Side-chain replacements in a nanobody against a clostridial DUF4314 protein

A leucine in a surface loop is the most distinctive residue of this site, a greasy side chain that meets both the nanobody's framework and its CDR3. It belongs to the target, a DUF4314 domain-containing protein from Clostridia. All structures and binding effects here are computed, not measured, and may be mistaken.

Target sequence: MQFPSESYLEQLRKQYPKGTKLQLLSMRNETYPILPGTVGEVTHIDDAGSIHMRWENGSSLALIPEIDSFQTVSEAKK

Starting nanobody: QVQLVESGGGLVQAGGSLRLSCAASGFTVSNSSVGWYRQAPGKQRELVAAISAGGFLLYADFVEGRFTISRGNAKNTVYLQMNSLSVEDTAVYYCATGQLDPSGEAQIYWGQGTQVTVSS

Predicted structure:
């Protein structure tokens, strides 16, 4: 089964709604590296379960929750 | 062109402190993700600390509050203040930034590294 269940997708979209800030911890795709520590915003989650991002460096490279490591950024410090 | 130049490394006794500098050119550190990495002989390069464009911080677990990353925007420089150093901190320290190249593709640019050696 290549596509995740609807309940899994619903859970992902609930956890990572549009505008959620995520910080990259690691990414396995060497072709389009984003530096660990970079922050981006979620734009949407597609039907394959990829989390589409607008990264602060201008990249739109998506996260794959099963293989990429990231964390939700807590409230910003002033 | 994007360039990063590390400095501030050297020999320091255990328990001592060093401040590393990463002078940047070709981009503005206040609007960029910048990180410090280290590589000891026979080990893989590992993250030490990072600061995002928005100022969010990430520290490796082994840092344990001993190191502080910061930006000096007037000098376009990122710093790593390292306190309470131990022999395990001996490594070459690199700074890095993620930028888009002229074709719009993400790239990571690395400095040449600065050696930190902690003696007992």
């Amino acid at each position: 089964m290549q596509f995740p269940s609807e309940s899994y997708l619903e859970q992902l979209r609930k956890q990572y709604p549009k505008g959620t800030k995520l910080q990259l911890l690691s990414m396995r795709n060497e072709t389009y590296p984003i530096l660990p520590g970079t922050v981006g915003e979620v734009t949407h989650i597609d039907d394959a379960g990829s989390i589409h991002m607008r990264w602060e460096n201008g990249s739109s490279l998506a996260l794959i929750p099963e293989i990429d490591s990231f964390q939700t950024v807590s409230e910003a410090k002033k | 062109q994007v360039q990063l130049v590390e400095s501030g490394g050297g020999l320091v006794q255990a328990g001592g402190s060093l401040r590393l500098s990463c002078a940047a050119s070709g981009f503005t550190v206040s609007n960029s993700s910048v990180g410090w990495y280290r590589q000891a002989p026979g080990k893989q390069r590992e993250l030490v600390a990072a600061i995002s464009a928005g100022g969010f911080l990430l520290y490796a677990d082994f840092v344990e509050g001993r190191f502080t990353i910061s930006r000096g925007n007037a000098k376009n420089t990122v710093y790593l203040q390292m306190n309470s150093l131990s022999v395990e901190d001996t490594a070459v320290y690199y700074c890095a930034t993620g930028q888009l190249d002229p074709s719009g593709e993400a790239q990571i640019y690395w400095g040449q590294g600065t050696q930190v050696t902690v003696s007992s």

Numbering is sequential along each chain, with no antibody scheme. At the start, binder Y37 and I108 lie against that leucine, target L35. In CDR1, S33 hydrogen-bonds to target T38 and E56. CDR2 covers target L25, P36, G37, V39, V73 and A76, while L100 in CDR3 rests on target N57 and G58. Each round is compared with the baseline, meaning the best design so far.

Round 1 is G98N in CDR3, and the predicted outcome for target engagement is essentially no change. The glycine only grazes target L35 and N57. Asparagine packs against both, adds I34 and hydrogen-bonds to the L35 backbone. Elsewhere, binder L47 and A96 gain contacts while S33 and L100 lose some, so the effects may cancel. G98 stays.

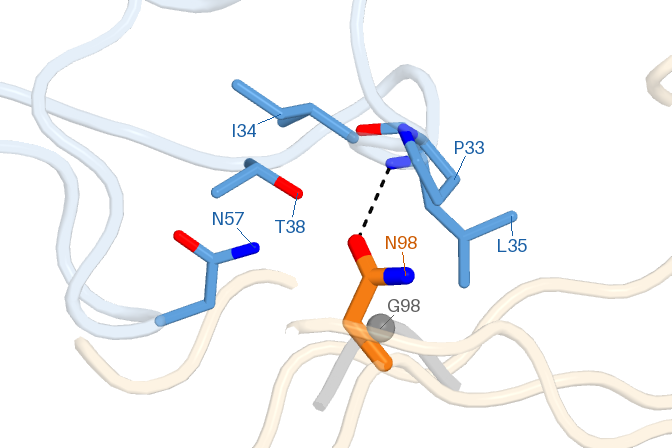
G98N near target I34, L35 and N57, with the old side chain gray, the new one orange and target residues blue. These views use one predicted model apiece and draw its polar contacts as dashes; the description keeps to bonds found in a majority of the models.

Round 2 pairs S33Y with A106V, and the computed call is much worse. Binder S33 normally bonds to target T38 and E56, and A106 in CDR3 brushes target P33, N57 and S59, but the variant cannot be placed with confidence. Tyrosine may be too large for the serine's spot, although neither replacement can be blamed alone. Both are dropped.

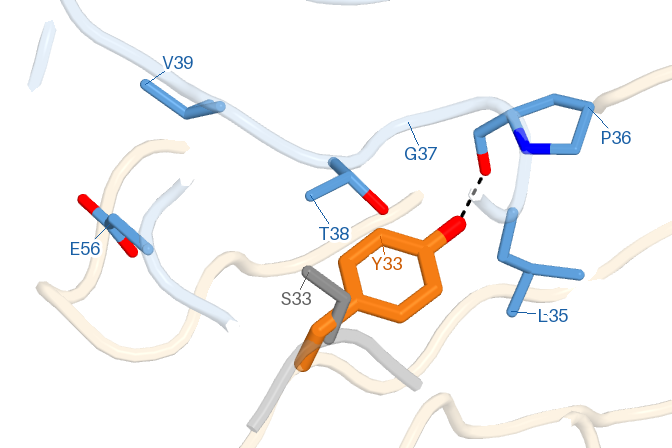
S33Y with target L35 through V39 and E56.

In round 3, S33V with A53Y is predicted to spare affinity. Valine gives up the serine's hydrogen bonds and sits against target L35 and T38. In CDR2, Y53 keeps the alanine's packing and backbone hydrogen bond with target E56. Nonpolar contact may make up for the lost polar bonds, but the baseline is unchanged.

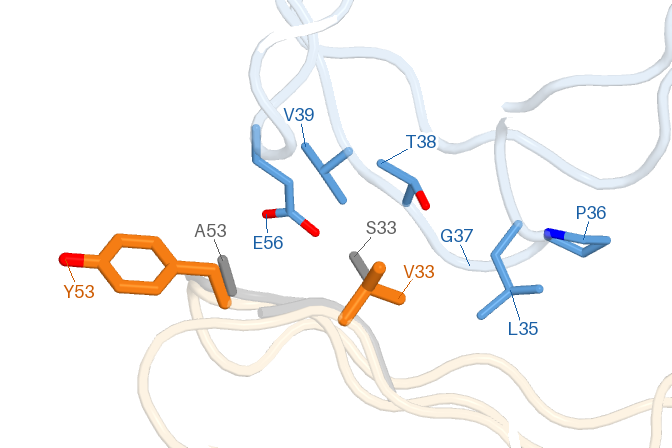
S33V and A53Y beside target L35, T38 and E56.

Round 4 tries L58T in CDR2, and the modelled outcome is a loss. Leucine lies across target L25, P36 and G37, whereas the threonine variant has no reliable pose. A shorter, more polar side chain probably covers this nonpolar patch poorly. L58 stays.

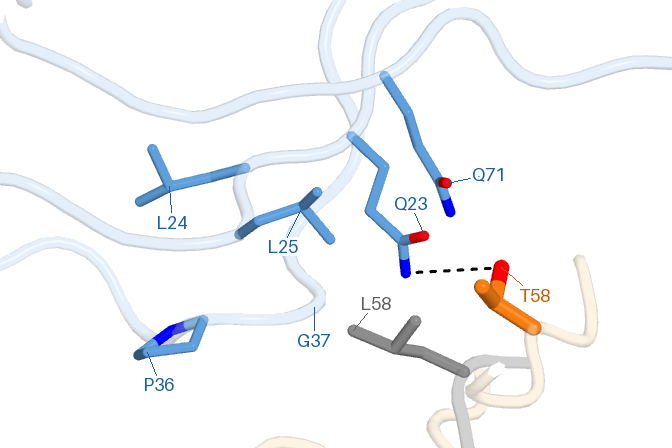
L58T with target L25, P36 and G37.

For round 5, S52Y in CDR2, the predicted call is worse. Serine tucks against target V39, and with tyrosine there is no trustworthy arrangement of the complex to inspect. Lack of room for a ring is a reasonable guess. The serine is kept.

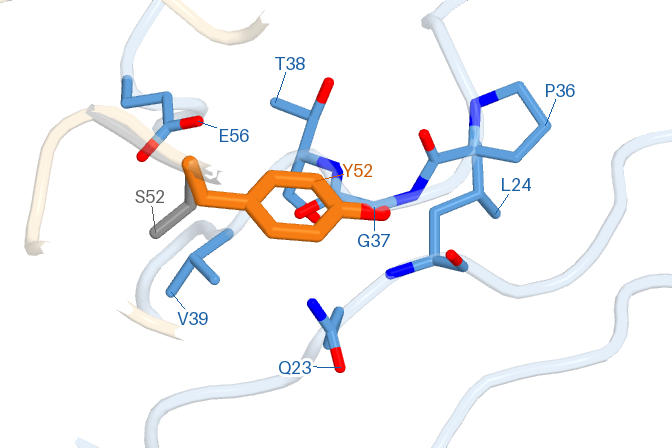
S52Y laid onto the earlier design's pose, near target T38, V39 and E56.

In round 6, the V34L replacement in CDR1 is expected to leave affinity about where it is. Either side chain makes only glancing contact with target L35, so the extra carbon seems to add nothing to the interface. V34 remains.

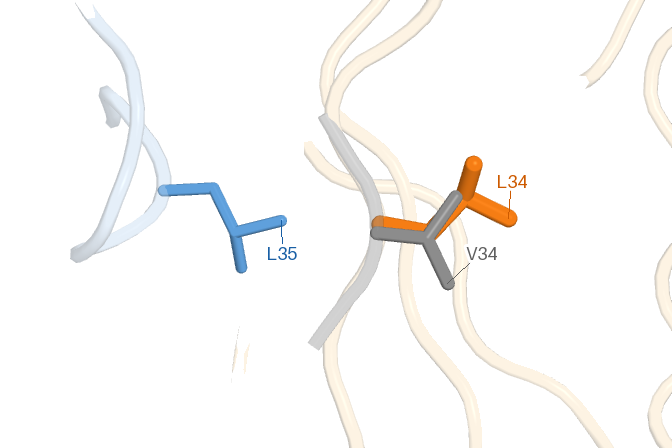
V34L next to target L35.

Round 7 is F56Y in CDR2, and the predicted outcome is a large improvement. The ring keeps its place against target V39, V73 and A76 and now reaches K78 too. New hydrogen bonds appear around it, from the backbone of binder G54 to target K78, and from the backbone of binder L57 to target Q23 and the K77 backbone. Tyrosine is phenylalanine with a polar tip, and that tip plausibly helps settle the target's lysine-bearing tail against CDR2 without sacrificing the hydrophobic contact. This becomes the baseline.

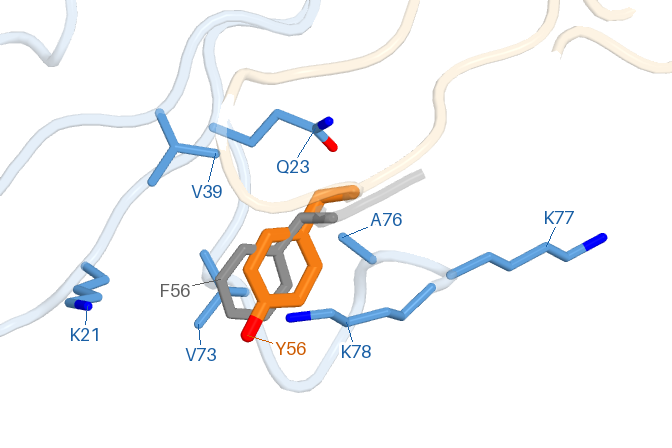
F56Y among target Q23, V39, V73, A76, K77 and K78.

Round 8 tests L58F, and the computed call is much worse. The leucine's fit on target L25, P36 and G37 gives way to a complex with no dependable pose. Since threonine also does poorly, the patch appears to need a particular size and shape as well as hydrophobicity. The replacement is dropped.

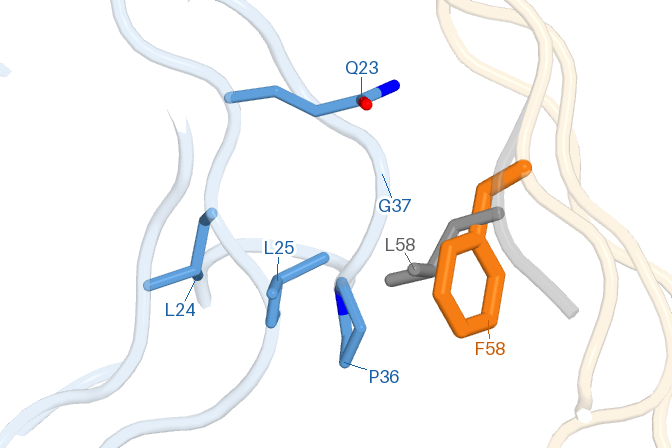
L58F with target Q23, L25, P36 and G37.

In round 9, A106F is predicted to compromise affinity. In the current baseline the alanine touches target P33. Phenylalanine lies against target N57 and S59 instead, and binder L100 loses its contact with target G58. The ring may be crowding a loop that L100 already covers, and it is not kept.

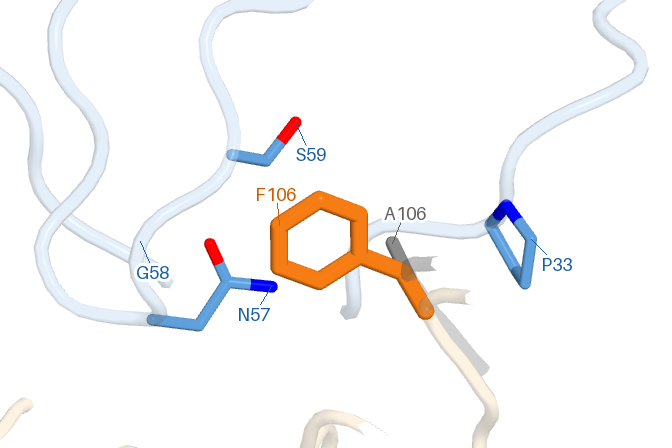
A106F near target P33, N57, G58 and S59.

Round 10 combines A53K and Y59P in CDR2, and the modelled outcome is an improvement. Lysine retains the backbone hydrogen bond to target E56 and adds packing that the alanine lacks in this baseline. Binder Y59 has no consistent contact, while proline rests against target K77. A positive charge near a glutamate could help, as could a stiffer backbone beside the target's tail, but the credit cannot be divided. Both enter the baseline.

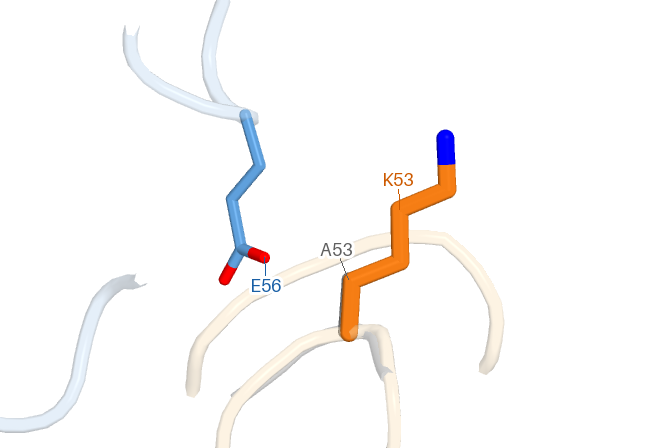
A53K beside target E56.

For round 11, A106S, the predicted call is better. Where alanine simply touches target P33, serine hydrogen-bonds to the P33 backbone and to target N57, and packs against target Y32. Binder L100 also picks up contact with N57. Set beside the phenylalanine result, this suggests a tight space whose polar groups suit a small hydroxyl side chain. S106 is carried forward.

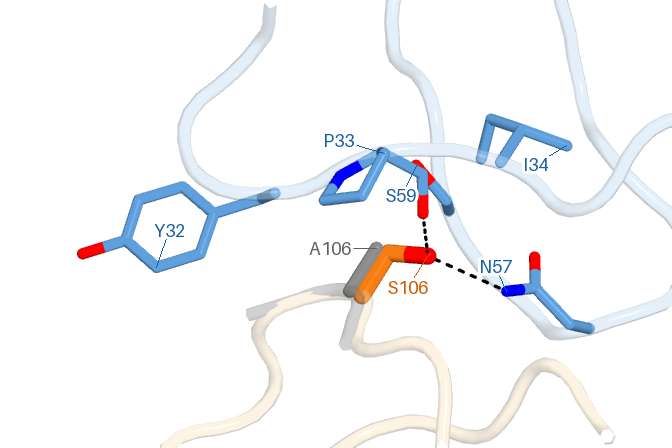
A106S with target Y32, P33 and N57.

In round 12, the G54S replacement in CDR2 has little effect on computed affinity. Serine preserves the glycine's backbone bond to target K78 and bonds to target E56 through both backbone and side chain. However, binder S33 loses its own bond to E56, so the glutamate may just be trading partners. G54 stays.

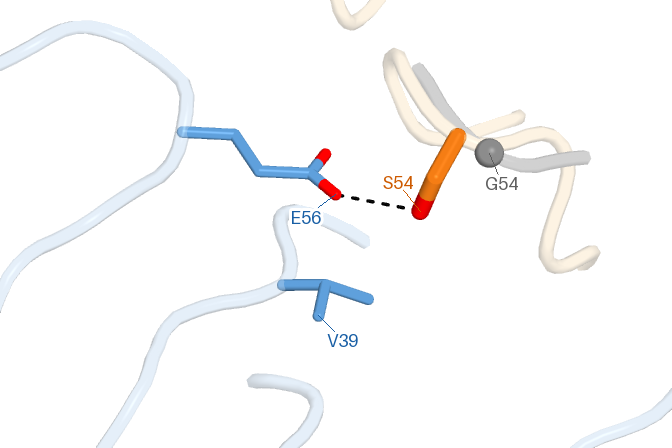
G54S near target V39 and E56.

Round 13 is Y56T, and the predicted outcome for engagement is a loss. Tyrosine covers target V39, V73, A76 and K78, but threonine hardly reaches Q23, V39 and V73. The backbone bonds from binder G54 and L57 that arrive with F56Y disappear as well, which supports the idea that the tyrosine organizes its neighbors. Y56 is retained.

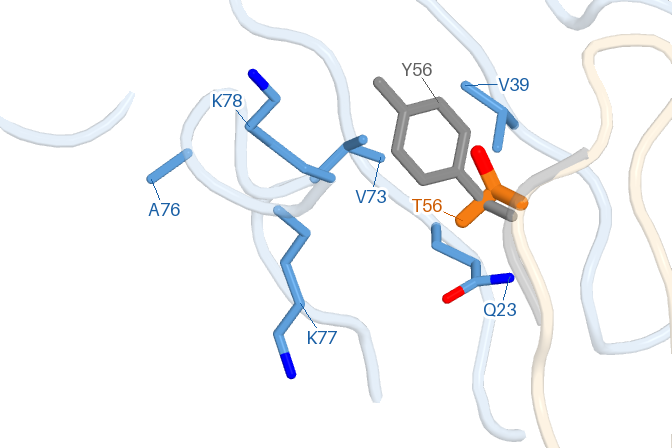
Y56T among target Q23, V39, V73, A76 and K78.

Round 14 tries Q99N in CDR3, and the modelled call is no real difference. Both amides only skim target N57, as one might expect at the edge of an interface. The bond from binder S33 to target E56 is lost without evident cost. The baseline stands.

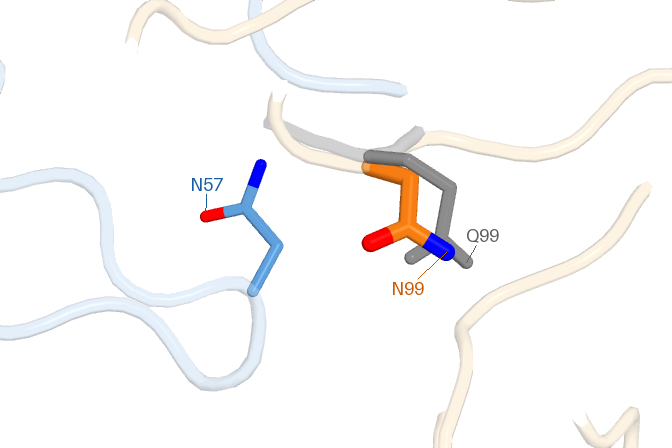
Q99N next to target N57.

In round 15, V34I with L100F is predicted to weaken binding. Isoleucine, like valine, scarcely meets target L35, and phenylalanine covers the same target N57, G58 and S59 as leucine. Binder E105 even gains a hydrogen bond to target Y32. The contacts do not explain this result, and neither replacement is kept.

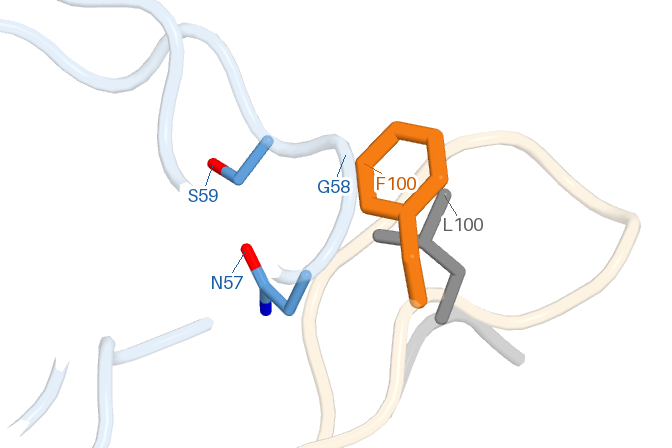
L100F with target N57, G58 and S59.

Round 16 joins S52F and K53R, and the computed outcome is a large loss. In the baseline these positions meet target V39 and E56, while the variant's placement is too uncertain to read. Arginine preserves the charge and tyrosine at 52 is unfavorable alone, so the ring is the likelier cause, though this pair does not prove it. Both are discarded.

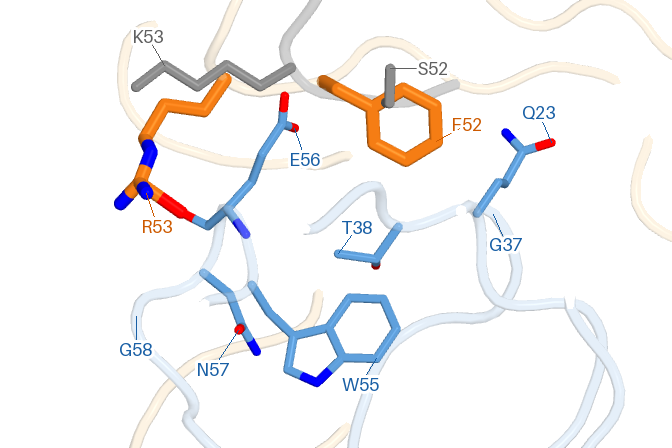
S52F and K53R near target G37, T38 and E56.

For round 17, L58V with I108L, the predicted call is worse. Valine holds target L25 and touches Q23 but lets go of P36 and G37. In CDR3, L108 adds target M27 and I34 to the isoleucine's P33 and L35. Binder G98 and S106 gain contacts, while binder L57 loses its bond to target Q23, P59 leaves target K77, and E105 leaves target Y32. A loosened CDR2 would fit the other results at 58, but I108L may contribute. The baseline is unchanged.

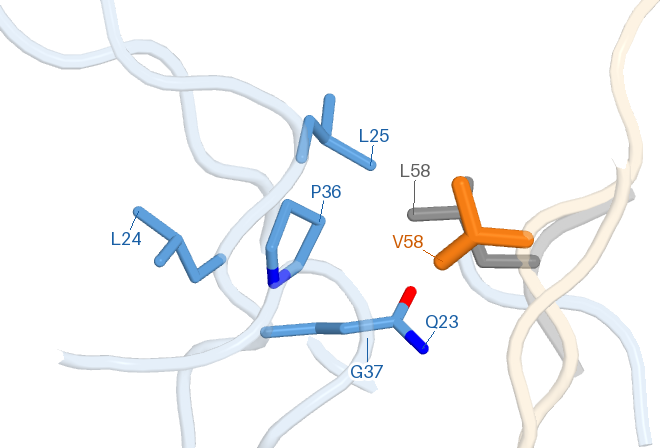
L58V with target Q23, L25, P36 and G37.

The best design overall is the round 11 baseline, carrying A53K, F56Y, Y59P and A106S. It is predicted to engage the target far better than the start, and its interface is modelled with confidence.

Final nanobody: QVQLVESGGGLVQAGGSLRLSCAASGFTVSNSSVGWYRQAPGKQRELVAAISKGGYLLPADFVEGRFTISRGNAKNTVYLQMNSLSVEDTAVYYCATGQLDPSGESQIYWGQGTQVTVSS

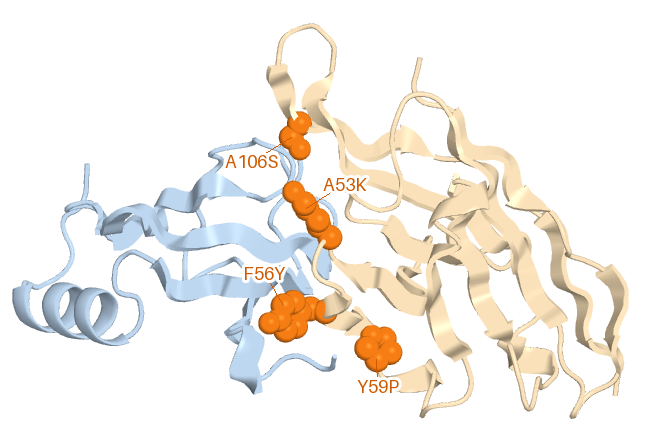
The whole final complex, with the target pale blue, the binder pale orange and side chains that differ from the start as orange spheres.

The predictions favor a binder that leans heavily on CDR2. They prefer tyrosine at 56, spanning target V39, V73, A76 and K78, with the neighboring binder backbone bonded to target Q23, K77 and K78. They prefer leucine at 58 on target L25, P36 and G37, and a small residue such as serine at 52 against target V39. Binder K53 and P59 are favored as a pair. In CDR3, serine at 106 suits the polar groups of the target's P33 backbone and N57, while binder L100 covers target N57 through S59, and binder I108 and framework Y37 cover target L35.

The modelled results argue against aromatic rings at binder 52, 58 and 106, and possibly at 33 and 100, where they appear only in paired replacements. They also argue against shrinking 56 or 58. The modest single replacements at 34, 54, 98 and 99 make little predicted difference even when they add hydrogen bonds, so weigh any new contact against those it displaces.